Designing a minibinder against a SpoVT-AbrB domain-containing protein

The target was a SpoVT-AbrB domain-containing protein, with this sequence, which may cover only part of it: MGKTTRKVQITGGSTFIVSLPPEWVKRNGITKGSEISISDDGNDLVISSSNPDLPEVSKKIIIPPNYTGKPLQRLLTSSYISGFDTLSIVSKEKMGSELRDDIKRFSKVVMGIEIIEETSKSVVLQNVLNVKTFPLSKAIRRMSLNVGTMIEDTIKAIEDYDEELFQNVIERDDEVDRYQWYIYREVKNHCQYEDSNVFMLVLSRILERMADHTVNICIAMKDRKAVNGRMEMIDNLKFSLDVYNHAVESFYSKNFKVLDGIINQKSEINERKFKLLKILSYDVVLSSIAEEISRIGLYGTDIAELAMDLILSDKLEFSVQ

The starting binder had 63 residues, arranged as two helices joined by a loop: SEYERRVYEEYPHFMSALGRAFAHMVRLQGEDGFKDPEKFAYAVGIFAEVARRYRAEVERRLQ

The two are predicted to dock like this:
């Protein structure tokens, strides 16, 4: 799991040889005559114990023909997170249409699942997403961009009283949820020796909650015109968005002083919340927006706190500049 | 051996990082009420599986 150093040797007058780490050999069952893969990415050589095509994971579940709703959703979600290459869903009797519709709906709620076979008694799901081309870091980045644009478009919709844009933002929450389920699966199944992957799982929870709060603002505003306090909502939401954007940027730049500065904005976020609450107090539904906006900003500070712990977990020595 | 020494030194760091990440998740759940308790339960299960896999790998290396 750590880094090791081996001296290169020459044999046959021109062939360069390096020994494989003994624990890696033991762990991967390498014996005389074993084949290994060597991939050259220009800077590093990556050695793999075998063809990266691991044995297919095929799973089967047997259910009643009208097994639908929440119990089915829990079963399918647990199956997705546990991972499979194929999942055969089988009933001893003809499946009801509601059951088939629920399975089809599930395949669209998560990432990388296709229906490859459907009969009167069965549905077969296949995972078609290549984890080498869609790594966890890329999924998190796309999820964070989606959340950011949802907030930006909410600001624009408040500025313009744009009902259609509010509705569009509400519907985009589904894509955020799809990223979150994928991240759950990938952290559970492909996160063996990197601290950062469990932090990415927590980040995905923060992002999904920020999207939820953004949707709540849109629901409260969707059918409204000529709202008192509109410019104050916009100003506060822009402030929360700025906190979020800096937190995400700093998560990648690993700048400790920037992260500390973001965390120190908690008191101002709360002060802005109370001022906005007073302005919106004339309307019970609109007054909830003050809390929604503040939660978005506070989740931005939570991202900064998470990033700080991640940076320190990767270092044996750290210096504040 | 040098390899064994590095494994012993690295295990506490990973478990500490895992614990800090878990603490963040629990705090977030409490700050926003018990919103989406099913998603929280899945995340707890994933943390447990990651901890189990890392422990199993350390134990295998120390045999």
């Amino acid at each position: 799991m750590g880094k090791t150093t081996r001296k290169v040797q020459i044999t046959g007058g021109s062939t360069f040889i390096v020994s494989l780490p003994p624990e890696w050999v033991k762990r991967n069952g390498i014996t005389k005559g074993s084949e290994i893969s060597i991939s050259d990415d220009g800077n590093d050589l990556v050695i793999s114990s075998s063809n990266p095509d691991l044995p297919e994971v095929s799973k089967k579940i047997i259910i009643p023909p009208n097994y639908t709703g929440k119990p089915l959703q829990r079963l399918l979600t647990s199956s997705y997170i546990s991972g499979f290459d194929t999942l055969s869903i089988v009933s001893k009797e003809k499946m009801g249409s509601e059951l088939r519709d629920d399975i089809k709906r599930f395949s669209k709620v998560v990432m990388g699942i296709e229906i490859i076979e459907e009969t009167s008694k069965s549905v077969v799901l296949q995972n078609v997403l290549n984890v080498k081309t869609f790594p966890l870091s890329k999924a998190i980045r796309r999820m964070s961009l989606n959340v950011g644009t949802m907030i930006e478009d909410t600001i624009k919709a408040i500025e313009d009283y744009d009902e259609e844009l509010f509705q569009n933002v509400i519907e985009r929450d589904d894509e955020v949820d799809r990223y979150q389920w994928y991240i759950y699966r990938e952290v559970k199944n492909h996160c063996q020796y990197e601290d950062s992957n469990v932090f990415m799982l927590v980040l995905s929870r923060i992002l999904e909650r920020m999207a939820d709060h953004t949707v709540n603002i849109c629901i409260a505003m969707k059918d409204r015109k000529a709202v008192n306090g509109r410019m104050e909502m916009i100003d506060n939401l822009k402030f929360s968005l700025d906190v979020y954007n800096h937190a995400v940027e700093s998560f990648y730049s690993k700048n400790f002083k920037v992260l500390d500065g973001i965390i120190n904005q908690k008191s101002e976020i709360n002060e802005r919340k109370f001022k906005l609450l007073k302005i919106l107090s004339y309307d019970v539904v609109l007054s909830s927006i003050a809390e929604e906006i503040s939660r978005i900003g506070l989740y931005g500070t939570d991202i900064a706190e998470l990033a700080m712990d991640l940076i320190l977990s990767d270092k044996l020595e750290f210096s504040v500049q | 051996s040098e390899y064994e020494r590095r494994v012993y030194e690295e295990y506490p760091h990973f478990m500490s990082a895992l614990g800090r990440a878990f603490a963040h998740m629990v705090r977030l759940q409490g700050e926003d009420g018990f919103k989406d308790p099913e998603k929280f339960a899945y995340a707890v299960g994933i943390f447990a599986e990651v901890a189990r896999r890392y422990r199993a790998e350390v134990e295998r290396r120390l045999q």

The site was mostly helical. It combined a hydrophobic stretch around the target's Tyr184, Val198, Phe199 and Leu201 with a loop bearing Tyr193 and charged residues such as Asp195, Arg205, Arg209 and Asp302. All structures and changes in binding described here were computed from predicted interfaces, not measured. Each mutant was made by swapping binder residues in the current lead, initially the starting design, and was compared with it.

The first mutant carried Ala21Ile, Glu38Gln and Ala43Leu, and the modelled interaction got much weaker. On the first helix, Ile21 kept alanine's contacts with the target's Val198 and Phe199 and added Val202. On the second, Leu43 pressed against the target's Tyr184, Leu201 and Arg205, while neutral Gln38 gave up the salt bridge to Arg74. Crowding or the lost charge pair may have outweighed the extra packing.

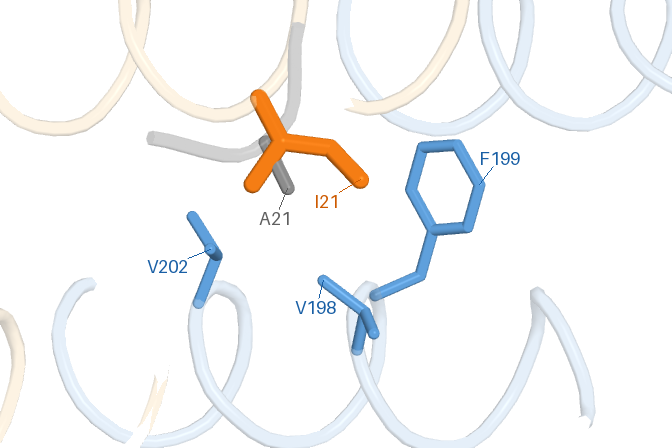
Ala21Ile beside the target's Val198, Phe199 and Val202, with the old side chain gray, the new one orange and target residues blue. Throughout, dashed lines are the polar contacts of just the one model drawn; some don't hold up in repeat predictions, and the text doesn't count them.

With Ala17Glu, Phe47Tyr and Val50Met, the modelled interaction became far weaker, and no reliable binding position emerged. Ala17 had rested against the target's Asp195, where a glutamate might be repelled. Phe47 and Val50 had both touched the target's Val198, so an added hydroxyl or a longer side chain could also have fitted poorly.

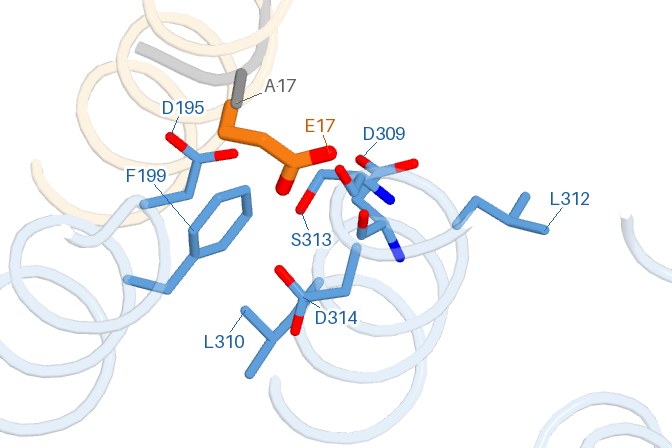
Ala17Glu overlaid on the earlier pose, near the target's Asp195, Phe199 and Ser313.

Leu28Trp, Glu38Asp and Phe40Tyr weakened the modelled interaction greatly, leaving the binder's placement uncertain. Leu28 had nestled against the target's Ile206, Tyr299 and Asp302, perhaps too tight a space for tryptophan. Aspartate kept the charge at 38 but had less reach toward the target's Arg74, and Phe40 had only grazed Arg205.

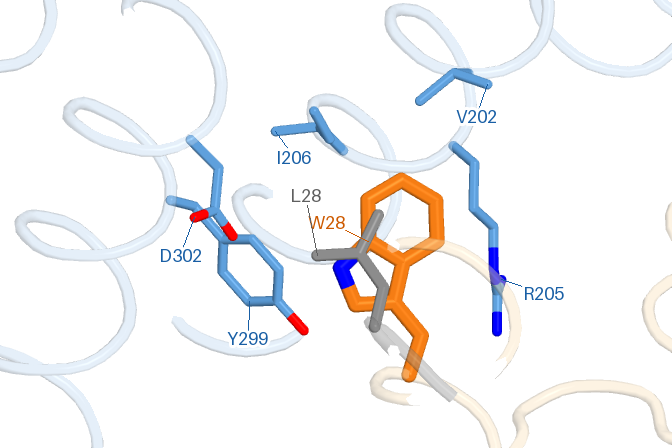
Leu28Trp among the target's Arg205, Ile206, Tyr299 and Asp302.

The combination of Ala17Ile, Leu18Phe and Arg61Glu left the modelled interaction about the same. Ile17 stayed against the target's Asp195 and also reached Phe199 and Ser313, while Phe18 met Val198 as leucine had. Position 61 made no lasting contact either way. Larger nonpolar residues seemed tolerated at 17 and 18, but the lead was unchanged.

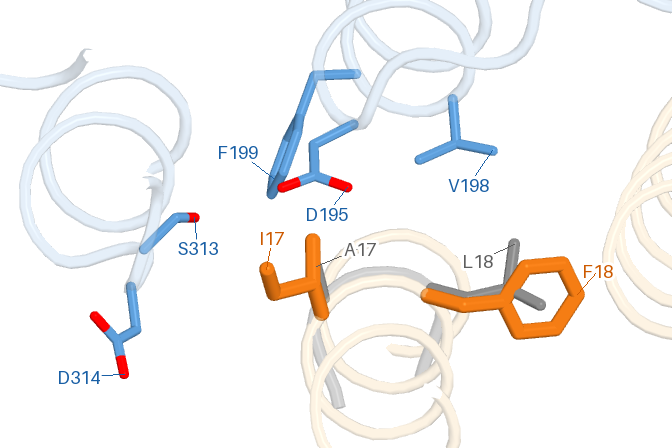
Ala17Ile and Leu18Phe near the target's Asp195, Val198, Phe199 and Ser313.

A weaker modelled interaction followed from Arg6Gln, Ala21Thr and Gln29Asn. Position 6 lay off the interface. Thr21 added a contact with the target's Val202 but brought a hydroxyl into hydrophobic surroundings. Gln29 had hydrogen-bonded to the target's Arg205 and Arg209, whereas the shorter asparagine only brushed Arg205. Either change could plausibly have been costly.

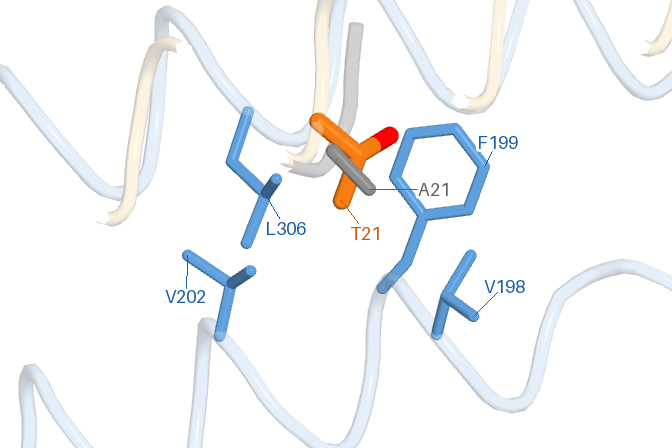
Ala21Thr with the target's Val198, Phe199, Val202 and Leu306.

Next came Arg6Glu, Ala17Asp and Arg61Phe, and the modelled interaction got far weaker, with no dependable docking. Of these positions only 17 had steadily touched the target. Both mutants with an acid there had now fared badly, while isoleucine was tolerated, which suggested repulsion from the target's Asp195.

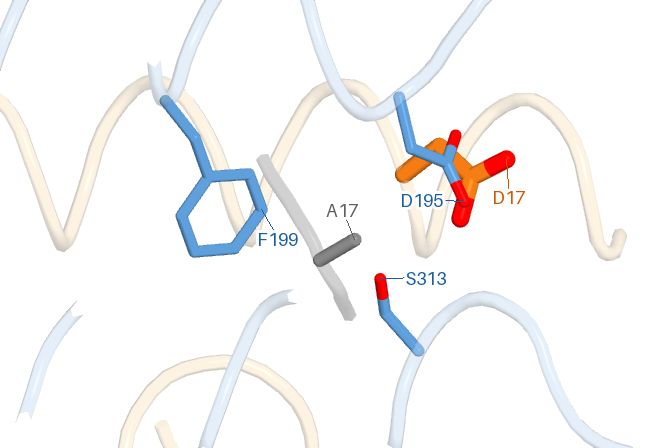
Ala17Asp overlaid on the earlier pose, beside the target's Asp195, Phe199 and Ser313.

Pro12Asp, Gly30Glu and Val58Thr made the modelled interaction stronger, and this mutant became the current lead. None of these positions held a steady contact before or after, so the contacts offered no direct explanation. Proline and glycine tend to destabilize helices, and replacing them may have steadied the first helix. Elsewhere, the binder's Met25 settled against the target's Leu201 and Val202, while backbone hydrogen bonds to Arg209 disappeared.

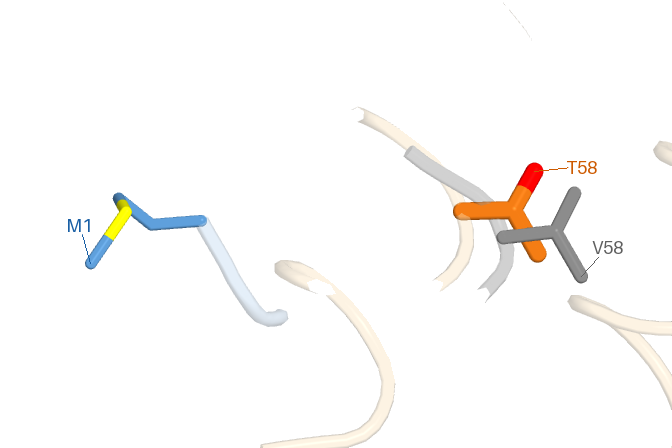
Val58Thr, drawn with the target's Met1.

The modelled interaction got stronger with Ser16Gly and Arg53Gln, and both swaps were carried forward. Position 16 stayed clear of the target. Arg53 had hydrogen-bonded to the backbone of the target's Lys188 and Asn189, whereas Gln53 lay against Tyr193. The binder's Glu57 also packed against that ring, and its Phe14 reached Val198. A neutral residue may have sat more comfortably near the target's lysine, though the two swaps were not tested separately.

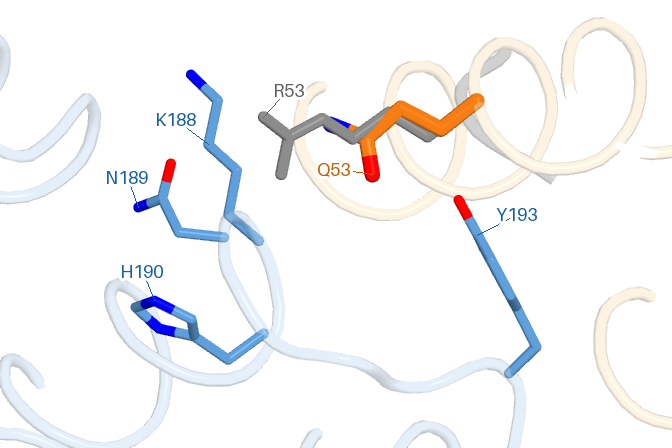
Arg53Gln near the target's Lys188, Asn189, His190 and Tyr193.

Gln53Arg together with Tyr54Ala gave a much weaker modelled interaction and no convincing arrangement of the complex. Both original residues had leaned on the target's Tyr193. Since earlier designs had docked with Arg53, removal of the binder's aromatic ring at 54 was the likelier cause of so large a loss.

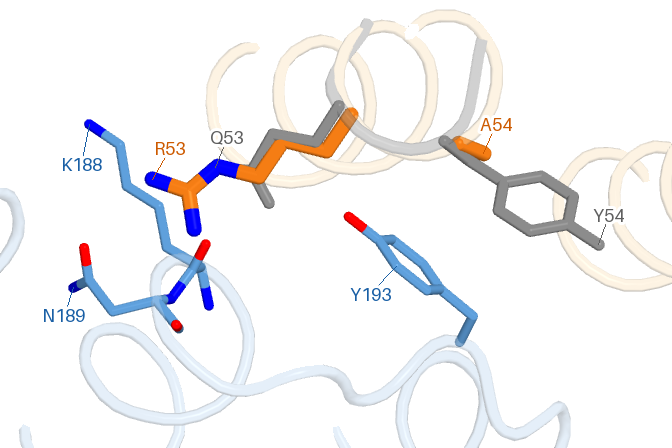
Gln53Arg and Tyr54Ala overlaid on the earlier pose, with the target's Lys188, Asn189 and Tyr193.

When Lys39His, Phe47Leu and Glu49Asp were introduced, the modelled interaction weakened sharply and the binder could not be placed reliably. Lys39 had formed salt bridges with the target's Asp177 and Glu208, hydrogen-bonded to Gln180 and lain along Trp181. Histidine, shorter and mostly neutral, was unlikely to reproduce this network. Phe47 and Glu49 had made simpler contacts, with the target's Leu201 and Lys188 respectively.

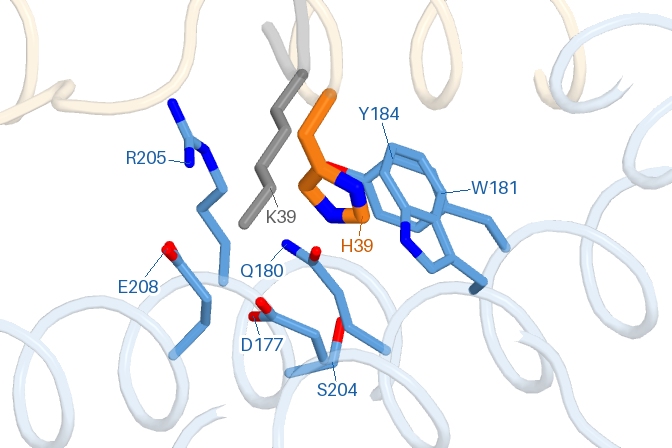
Lys39His overlaid on the earlier pose, among the target's Asp177, Gln180, Trp181 and Glu208.

For Phe14Pro with Arg20Lys, the modelled interaction was far weaker and the binding position unresolved. Phe14 had spread across the target's Cys191, Tyr193, Glu194 and Val198. Proline removed that broad surface and may have distorted the helix too. The swap at 20, which had touched the target's Ser313, preserved the charge and looked milder.

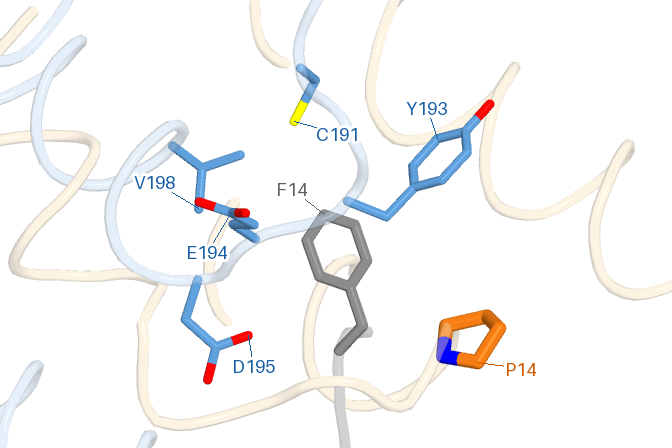
Phe14Pro overlaid on the earlier pose, facing the target's Cys191, Tyr193, Glu194 and Val198.

Phe22Arg, Tyr42Met and Phe47Leu strengthened the modelled interaction, and all three passed into the current lead. Position 22 had no steady partner. Met42 retained contact with the target's Thr77, Trp181 and Tyr184 but lost tyrosine's contacts with Ser78 and Ile81, and Leu47 still met Leu201. The binder's Ala43 now touched Tyr184 and its Val50 touched Tyr193, so slimmer side chains may have let the second helix settle closer. Leu47's presence here also made it a less likely culprit in the Lys39His mutant.

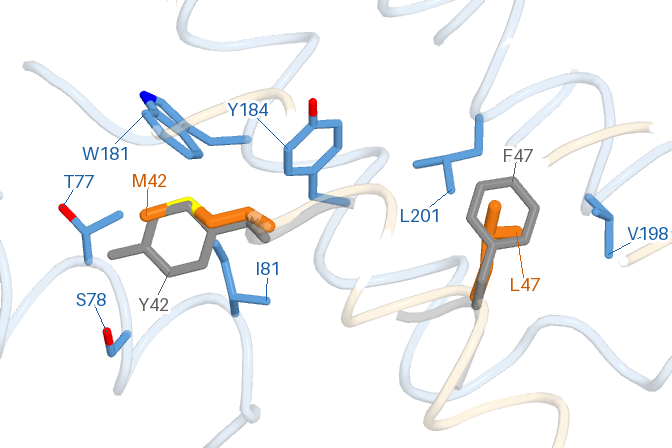
Tyr42Met and Phe47Leu with the target's Thr77, Trp181, Tyr184 and Leu201.

Under Ala21Tyr, Leu28Arg and Ala43Tyr, the modelled interaction got much weaker. The binder shifted position. Tyr21 covered the target's Val198 and Val202 as well as Phe199, but Arg28 lost leucine's hold on Ile206, Tyr299 and Asp302, and Tyr43 left Tyr184. The binder's Phe14 also slipped off Tyr193 and Glu194. Every mutant enlarging 21 or 43 had fared worse, consistent with limited room, although other swaps always came along.

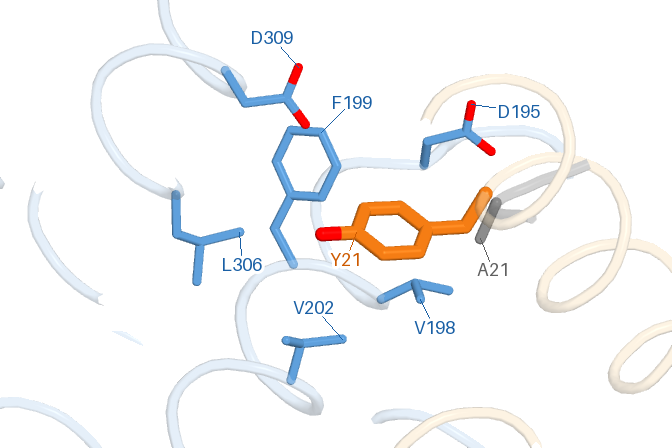
Ala21Tyr near the target's Val198, Phe199 and Val202, with the old binder overlaid on the new pose.

Tyr8Arg and Arg22Phe made no appreciable difference to the modelled interaction, and the lead stood. Neither position engaged the target steadily with either side chain. Since phenylalanine returned to 22 at no evident cost, the earlier gain more probably came from the swaps at 42 or 47.

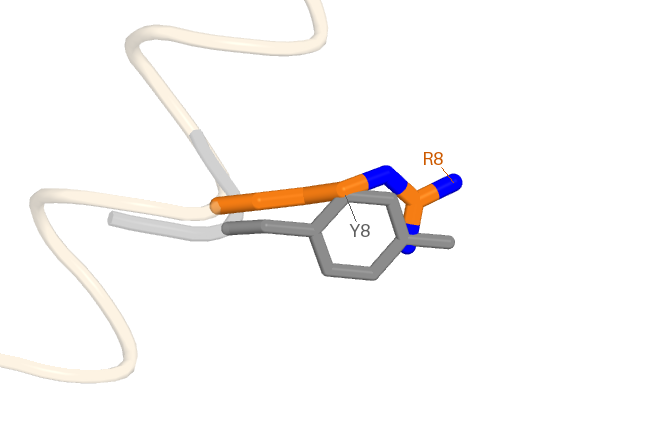
Tyr8Arg, with no target residue close enough to be drawn.

A far weaker modelled interaction, without a trustworthy placement, resulted from His13Lys, Asp32Ile and Ile46Val. His13 had hydrogen-bonded to the target's Asp195. Asp32 had paired with its Arg209 and Arg295 and hydrogen-bonded to His213 and Tyr299, none of which an isoleucine side chain could do. Ile46 had fitted among the target's Ile81, Tyr184, Val187, Lys188 and Leu201, where valine might leave a gap. The blame could not be divided.

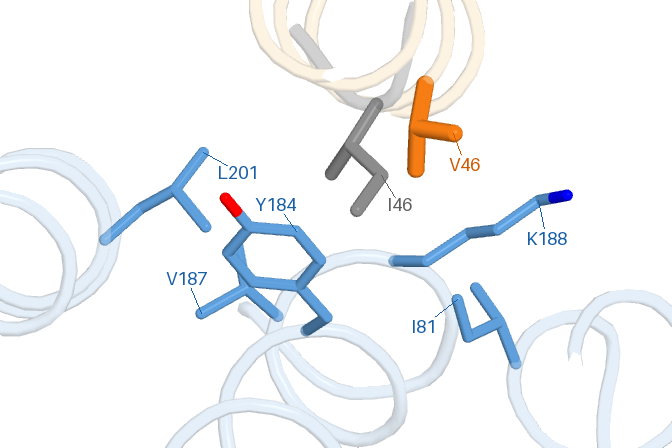
Ile46Val overlaid on the earlier pose, amid the target's Ile81, Tyr184, Val187, Lys188 and Leu201.

Phe14Leu, Met42Glu and Gln53Leu left the modelled interaction much weaker, with the docking in doubt. Leucine offered less surface than Phe14 had presented to the target's Tyr193, Glu194 and Val198. Glu42 put a charge where methionine had met the target's Trp181 and Tyr184, and Leu53 replaced an amide beside Tyr193. Burying that charge may have been expensive, but no swap was isolated.

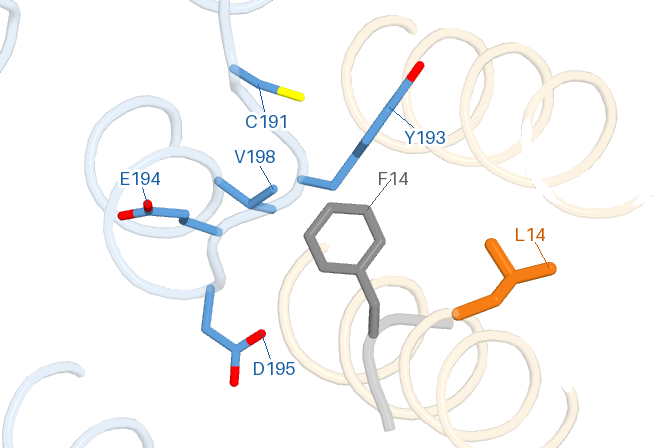
Phe14Leu overlaid on the earlier pose, beside the target's Tyr193, Glu194 and Val198.

The best design overall was the lead carrying Pro12Asp, Ser16Gly, Phe22Arg, Gly30Glu, Tyr42Met, Phe47Leu, Arg53Gln and Val58Thr. Its modelled interaction was far stronger than that of the starting design, and its interface was predicted with confidence. Its sequence was: SEYERRVYEEYDHFMGALGRARAHMVRLQEEDGFKDPEKFAMAVGILAEVARQYRAETERRLQ

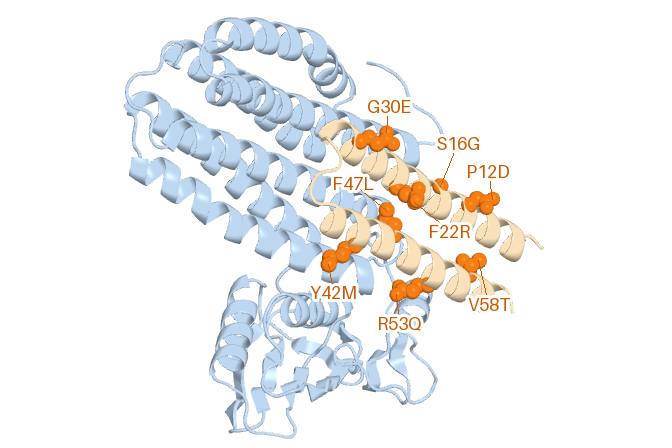
The final complex, with the target pale blue, the binder pale orange and side chains that differ from the start as orange spheres.

Because swaps always came in groups, the lessons for single positions remained inferences. For packing, the predictions favored aromatic binder residues at 14 and 54 around the target's Tyr193, with glutamine beside them at 53. They favored moderately sized hydrophobic residues elsewhere: Leu28 against the target's Ile206 and Tyr299, and Met42, Ile46 and Leu47 along the surface formed by Trp181, Tyr184 and Leu201. Alanine appeared to suit 21 and 43.

Among polar contacts, the predictions favored keeping the binder's Lys39 for the target's Asp177 and Glu208, Asp32 for Arg209 and Arg295, Glu38 for Arg74, and Gln29 for Arg205. They argued against an acid at 17 facing the target's Asp195, charge at 28 or 42, added bulk at 21, 28 or 43, and shortening the side chains that reached the target's charged residues.